Recognition of a helical surface on YtfE by a nanobody

A surface that mixes hydrocarbon with charge poses a double problem: a binder must cover the nonpolar side chains while leaving the polar ones with either water or a new partner. The target here, the iron-sulfur cluster repair protein YtfE (RIC family) from Nocardiopsis, offered such a site, largely helical, with leucines and valines lying among glutamine, glutamate, lysine and arginine.

Target sequence: MTGRLAGHPATPFSESEHMNDESTAPVPRGQRVEALGDQLVKVHDMLRAELASLRRDLAAGRGASGDGVPFEQQLRKKCLSFCGFLHGHHTAEDERLLPGLAESHPGLAPVLERLTREHSVISRSLDRIQELVESGDPVRVRDDVERFAAEVEAHLDYEERQIVEALNSYGPVVI

Starting nanobody (VHH) sequence: EVQLVESGGGVVQPGGSLRLSCVASRITVSNSVMAWYRQTPGNQRDWLATIMYLGFTSYADSVKGRFTVSRDNAKNTVYLQMNSLRPEDTALYYCRDIFGRYWGQGTLVTVSS

This is the structural model for those sequences.
């Protein structure tokens, strides 16, 4: 089942008057903007890269620099960095992006509720990983990080499939 | 209840620089998508720059390389640094919270020879 498609669904011009939306006209020369959905994907790719870096260090059993810094300290620093990025991303989504999308696209409500629930699960998983890192059991941390990574990657993939197109129709004109 | 207050506008000669500020209350700029626009008389507001949570930025082609958007999360403030100003940059400049759809009152920039 490929989505419908095709390239030119009808645009709902009547909705755009509230927000100066101009979804049918080509973007004028010299006024290119990056759509919000494409920006979301860039944020997700940064998160994927940070997670992949953490996983590589755990698999190798060593830090990237190979200097006097103990592996556990390097691991703790990477985990805190990643946790901060992911927490900030989900906080912005829960407080601003998802409520705005629910208002403009009411049909997405079940998707947005699922995303919010997944954010809560991920947040608790982050807390657990931080506790394990602080307790100093590198073997246990590695297995937990691998399970967590699969969970996060599935979440990011699902989110992109469900909301990027809606954000792109919302973002190009609003921005 | 949400307020966005722009400041820093003024009169400057071509080639000069100004930094605009947008102080927000009742929202947190670090988890919002904030943008700058400008408006000349008789025209629609033109988008200039956006700063997204986690620090990603984008710019309209007309200002890329001359304008820089940034923020200070501790002061809940967004900035627009404008360099190499030209007479066509003369406009009323607005800050906006994209998702909440709030606008500031604007700050006037006049670039005159």
């Amino acid at each position: 089942m490929t989505g419908r498609l095709a390239g030119h669904p009808a645009t709902p011009f009547s909705e755009s008057e509230h927000m100066n939306d101009e979804s049918t006209a080509p973007v004028p020369r010299g006024q290119r903007v990056e759509a919000l959905g494409d920006q979301l994907v860039k944020v997700h790719d940064m998160l994927r890269a940070e997670l992949a870096s953490l996983r590589r260090d755990l698999a190798a059993g060593r830090g990237a620099s190979g200097d006097g810094v103990p592996f556990e300290q390097q691991l703790r620093k990477k985990c805190l960095s990643f946790c901060g990025f992911l927490h900030g991303h989900h906080t912005a989504e829960d407080e601003r992006l998802l409520p705005g999308l629910a208002e403009s696209h009411p049909g997405l409500a079940p998707v947005l509720e699922r995303l919010t629930r997944e954010h809560s699960v991920i947040s608790r998983s982050l807390d657990r990983i931080q506790e394990l890192v602080e307790s100093g059991d590198p073997v246990r941390v590695r297995d937990d990080v691998e399970r967590f990574a699969a969970e996060v990657e599935a979440h990011l993939d699902y989110e992109e499939r469900q909301i990027v197109e809606a954000l792109n129709s919302y973002g190009p004109v609003v921005i | 209840e949400v307020q966005l207050v722009e400041s820093g506008g003024g009169v400057v000669q071509p080639g000069g620089s100004l930094r605009l500020s947008c102080v927000a209350s009742r929202i947190t700029v670090s988890n919002s998508v904030m943008a700058w626009y400008r408006q000349t008389p008789g025209n629609q507001r033109d988008w200039l720059a956006t700063i997204m949570y986690l620090g990603f930025t984008s710019y309209a082609d007309s200002v890329k390389g001359r304008f820089t958007v940034s923020r200070d999360n501790a002061k809940n403030t967004v900035y627009l640094q404008m360099n190499s100003l030209r007479p066509e940059d003369t406009a009323l400049y607005y800050c906006r919270d994209i998702f909440g759809r709030y606008w500031g009152q604007g700050t006037l920039v006049t670039v005159s020879s």

Residues are numbered sequentially along each chain, not by an antibody scheme. All structures and binding outcomes described here were predicted by computer, and none was measured.

At the start, the nanobody's CDR2 lay against target residues including Q39, V43 and H89, and CDR1 reached target L36, A92 and E95. In CDR3, D97 formed a salt bridge with target R96, while F99 touched target L36, R96, L97 and Y170. Each design was made from, and compared with, the best so far, called the parent. All mutations were in the nanobody.

Design 1. N31I, M52F and R101N together improved predicted binding. In CDR1, I31 gave up a hydrogen bond to target E95 and lay against target A92, E95 and R96. In CDR2, M52 had touched only target Q39, whereas F52 also reached L36, L40 and V43, probably burying more hydrocarbon. CDR3 position 101 lost a marginal contact with target E103. The pose shifted, and nanobody S58 gained a hydrogen bond to target Q39. All three mutations passed into the new parent, their separate effects unresolved.

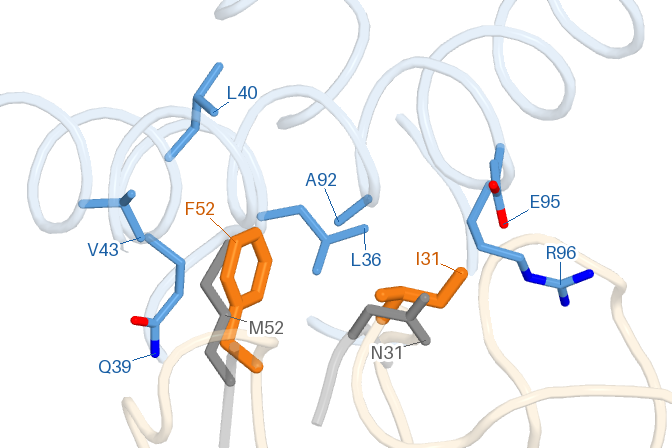
M52F and N31I, with old side chains in gray, new ones in orange, and target L36, Q39, L40, V43, A92, E95 and R96 in blue. These views use one predicted model apiece and draw its polar contacts as dashes; some don't hold up in repeat predictions, and the text doesn't count them.

Design 2. Y53F, F56Y and I98E were predicted to be very damaging. They removed a hydroxyl near target H89, added one near target V43 and M46, and put a CDR3 charge near target L36 and Y170. No reliable complex emerged, so the cause could not be singled out.

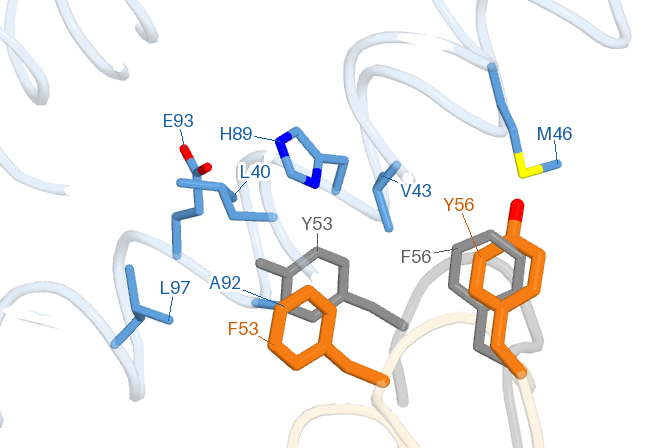
Y53F and F56Y with target V43, M46, H89, A92 and L97.

Design 3. L54I reduced predicted binding. This CDR2 leucine had rested on target F85 and H89. Its isomer branches closer to the backbone and may have fitted less well, although the resulting pose was too uncertain to show this.

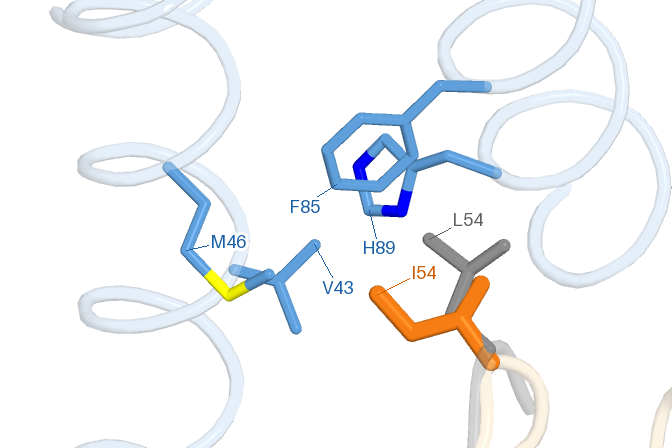
L54I with target V43, M46, F85 and H89.

Design 4. With I31N, L54F and F56Y, predicted binding was greatly reduced. A polar amide returned beside target A92 and E95, while the CDR2 side chains facing target F85 and V43 grew larger. The nanobody could not be placed with confidence, and any of the three might have been responsible.

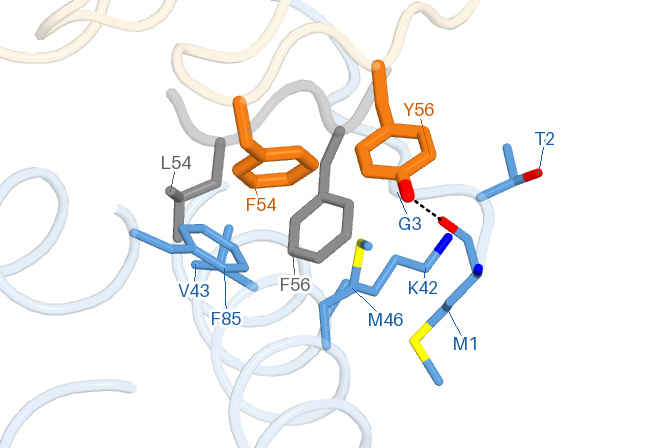
L54F and F56Y with target K42, V43, M46 and F85.

Design 5. S58N was predicted to be advantageous. The CDR2 serine had hydrogen-bonded to target Q39, and the asparagine instead packed against that residue as the pose shifted. This exchange did not by itself explain the gain. The design became the parent.

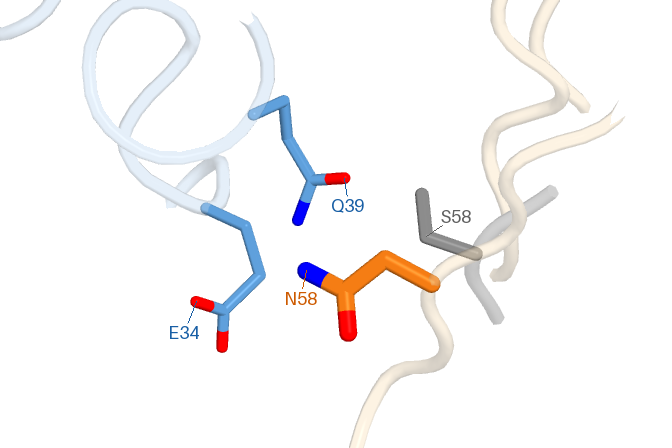
S58N with target E34 and Q39.

Design 6. I31N alone sharply reduced predicted binding. Isoleucine had covered target T91, A92, E95 and R96, whereas asparagine yielded no dependable pose. Glutamate and arginine carry methylene groups beneath their charged tips, which may be why this outwardly polar patch favored a hydrocarbon partner.

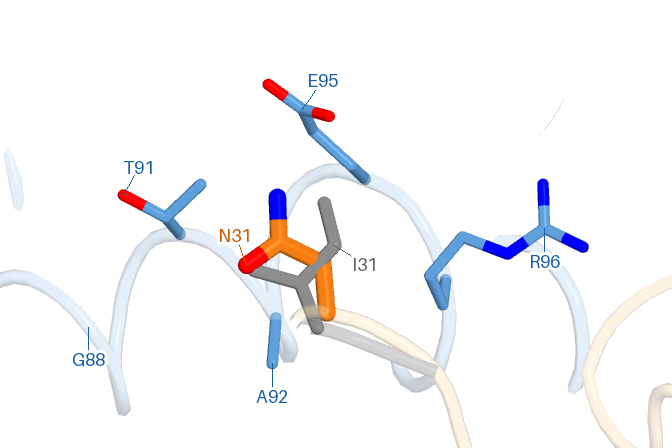
I31N, laid onto the parent's pose, with target T91, A92, E95 and R96.

Design 7. F56Y alone was predicted to be severely damaging. The phenyl ring had lain against target K42, V43 and M46, and adding a hydroxyl left the binding mode uncertain. Crowding, or the cost of removing water from that group, was a plausible cause. This mutation may have sufficed for the losses in designs 2 and 4.

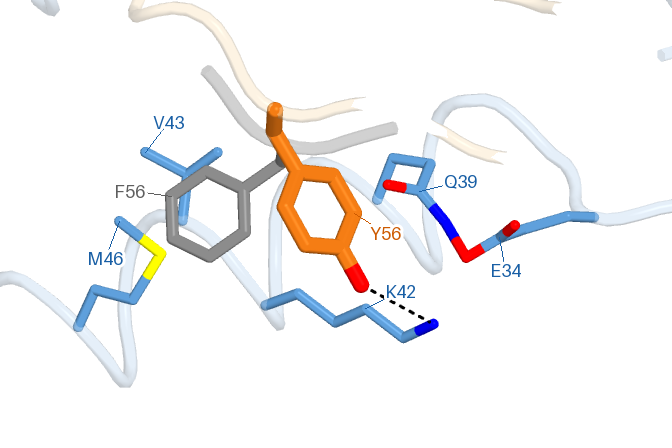
F56Y with target Q39, K42, V43 and M46.

Design 8. F56L, F99I and N101D reduced predicted binding. L56 touched target Q39 and K42 but no longer V43 or M46. F99 had spanned target L36, R96, L97, G100, L167 and Y170, of which I99 kept only L97. Position 101 remained without a steady partner. In the shifted pose, nanobody N58 gained a hydrogen bond to target Q39, but nanobody I27 and Y53 parted from target R96 and L97, respectively. Lost nonpolar packing seemed the likeliest cause, though no mutation was isolated.

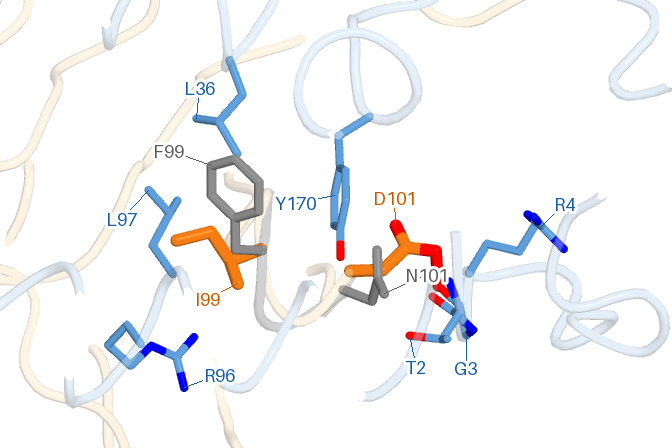
F99I and N101D with target L36, R96, L97 and Y170.

Design 9. The combination of Y53N, N101T and Y102D was predicted to be highly damaging. In the parent, Y53 had hydrogen-bonded to target H89 and packed against H89, A92 and L97, while neither CDR3 residue had a lasting contact. Loss of the ring at 53 was thus the natural suspect, but there was no credible pose to check.

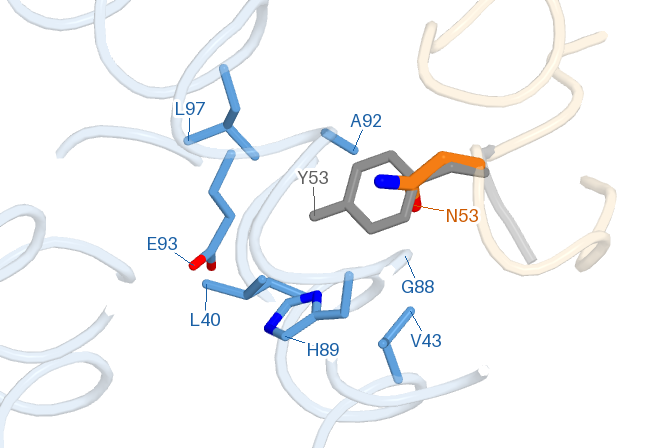
Y53N, laid onto the parent's pose, with target H89, A92 and L97.

Design 10. L54I, now in the parent carrying N58, again reduced predicted binding. Isoleucine kept the contact with target F85 and added target V43, but the pose moved and nanobody Y53 lost target L97. A local gain had apparently been paid for elsewhere in the loop.

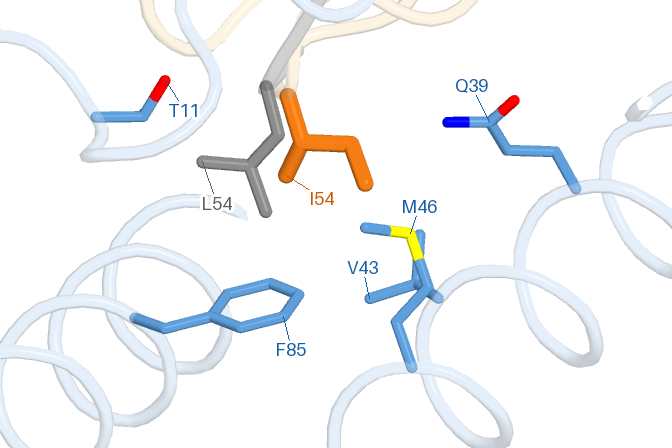
L54I, with the parent laid onto the new pose, and target V43, M46 and F85.

Design 11. F52G, L54F and Y102D together greatly reduced predicted binding. Glycine removed the ring that had touched target Q39 and V43, position 54 grew bulkier beside target F85, and position 102, which had no steady contact, acquired a charge. Without a trustworthy complex, an emptied space at 52 was only one possible explanation.

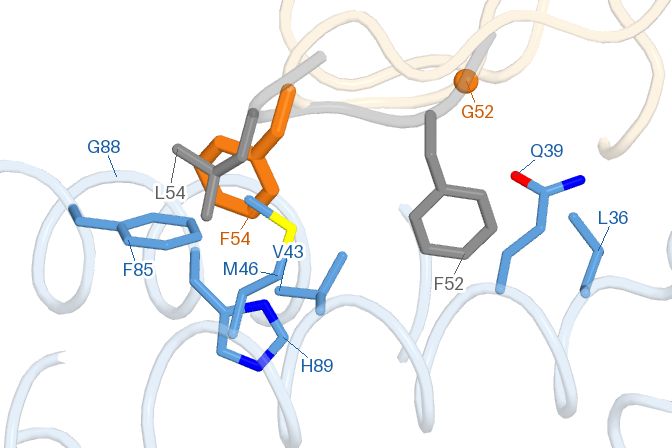
L54F and F52G with target L36, Q39, V43, F85 and H89.

Design 12. F52Y was predicted to be very damaging. Phenylalanine had packed against target Q39 and V43, but tyrosine gave no well-defined pose. An aromatic ring was evidently not enough, perhaps because the surrounding hydrocarbon offered a hydroxyl neither room nor a partner.

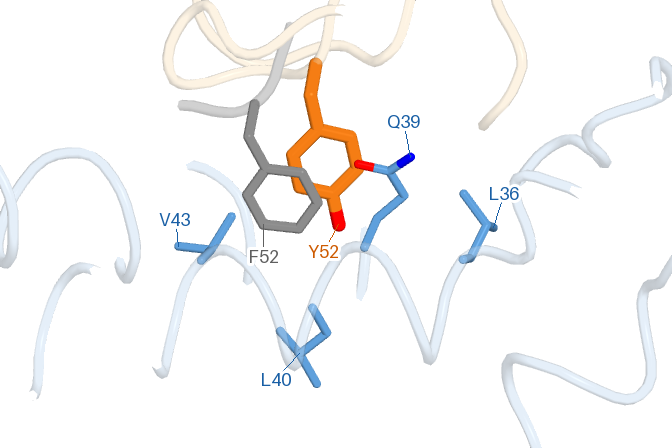
F52Y with target L36, Q39, L40 and V43.

Design 13. F56P greatly improved predicted binding. Proline preserved the contacts with target K42, V43 and M46, and its backbone formed a hydrogen bond to target Q39. Nearby, nanobody F52 gained contact with target L97. Proline is compact, nonpolar and conformationally restricted, so it may have held CDR2 in a shape that sat more closely on the helix. This design became the parent.

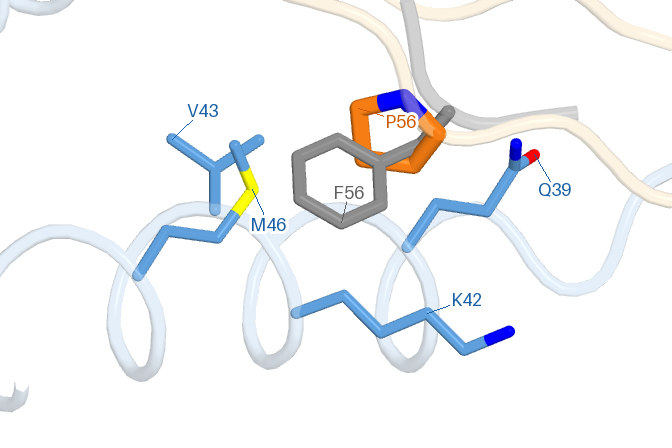
F56P with target Q39, K42, V43 and M46.

Design 14. With F52G, P56S and T57D, predicted binding was much reduced. F52 had by now been touching target L36, Q39, L40, V43 and L97. Its ring and the proline's constraint were both lost, and a charge replaced a threonine that had only grazed target Q39 and K42. CDR2 was probably left too flexible and polar, although no reliable structure was available to confirm it.

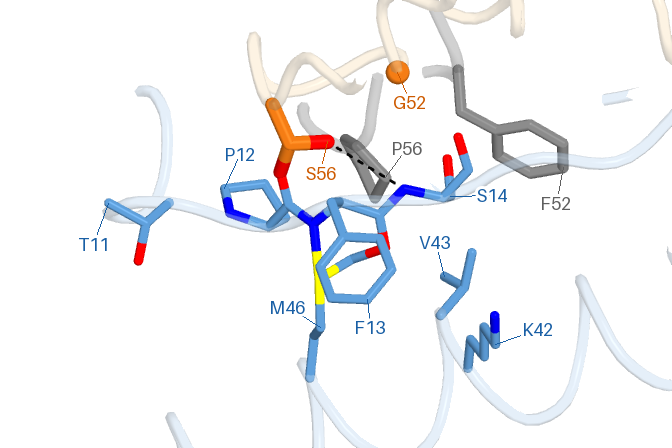
P56S and F52G with target K42, V43 and M46.

Design 15. T50V, I98P and G100T were predicted to be severely damaging. I98 had rested on target Y170, while T50 had merely brushed target L36 and Q39, and nanobody G100 had brushed target R96. The new pose was uncertain. Introducing proline and removing glycine on either side of F99 could have distorted CDR3, but the effects were not separated.

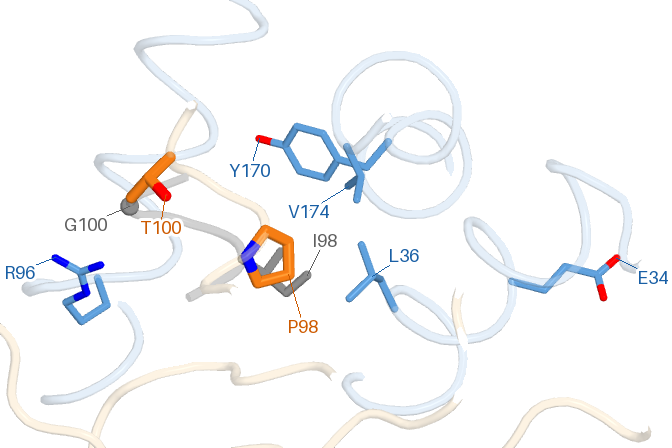
I98P and G100T with target L36, R96 and Y170.

Design 16. F52M reduced predicted binding. Methionine retained target Q39 and L40 but lost L36, V43 and L97, and the hydrogen bond between nanobody Y53 and target H89 disappeared. This reversion isolated the value of phenylalanine, whose broad, rigid ring probably both filled the site and helped position its neighbor.

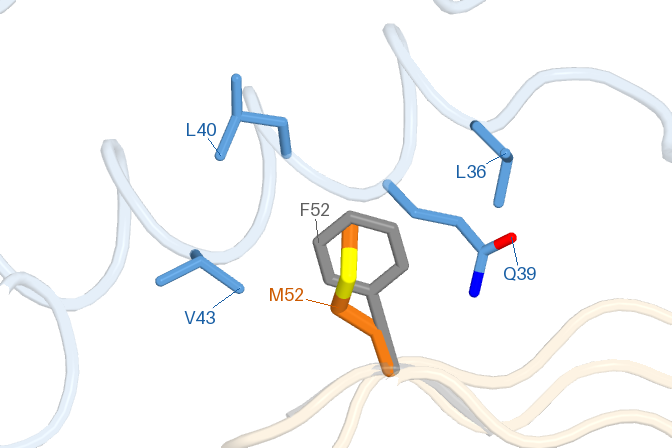
F52M, with the parent laid onto the new pose, and target L36, Q39, L40 and V43.

Design 17. I31V, Y53F and F99R were predicted to be highly damaging. They shortened the side chain facing target A92, removed the hydroxyl from the tyrosine bonded to target H89, and put a charge where F99 had met target L36, L97, G100, L167 and Y170. Each was a plausible liability, and no convincing complex emerged to distinguish them.

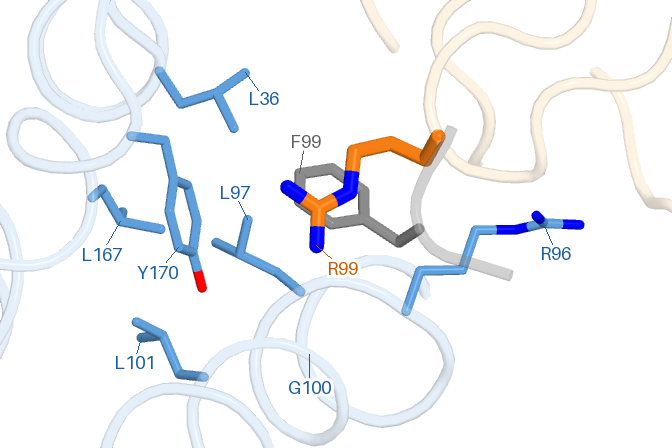
F99R with target L36, L97, G100, L167 and Y170.

The best overall was design 13, which carried N31I, M52F, F56P, S58N and R101N. Its interface was confidently modelled, and its predicted binding was greatly improved over the start.

Final sequence: EVQLVESGGGVVQPGGSLRLSCVASRITVSISVMAWYRQTPGNQRDWLATIFYLGPTNYADSVKGRFTVSRDNAKNTVYLQMNSLRPEDTALYYCRDIFGNYWGQGTLVTVSS

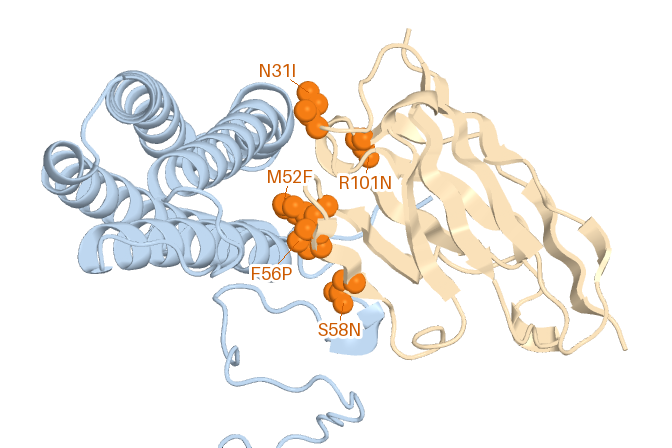
The whole final complex, with the target in pale blue, the nanobody in pale orange and the side chains that differ from the start as orange spheres.

For this target, the predictions favored closely fitted nonpolar side chains supported by a few polar bonds. Single mutations gave the clearest evidence: isoleucine at 31 against the target helix from T91 to R96, phenylalanine at 52 among target L36, L40, V43 and L97, leucine at 54 beside target F85, and proline at 56 against target K42, V43 and M46. Asparagine was preferred to serine at 58, and in the final complex it hydrogen-bonded to the backbone of target E34.

The modelled interface also rested on nanobody Y53 at target H89, nanobody F99 among the target's leucines and Y170, and the salt bridge from nanobody D97 to target R96. The case for keeping these was less direct, since Y53 and F99 were changed only in combinations and D97 was never varied. The contribution of N101, which ended against target V173, was never isolated.

The predictions disfavored tyrosine at 52 or 56, methionine at 52, asparagine at 31 and isoleucine at 54, along with combinations that stripped rings from 52, 53 or 99 or put charge at 98 or 99. Chemical resemblance was a poor guide: at position 56, a single added hydroxyl was predicted to be severely damaging, whereas exchanging the whole aromatic side chain for proline was strongly favored.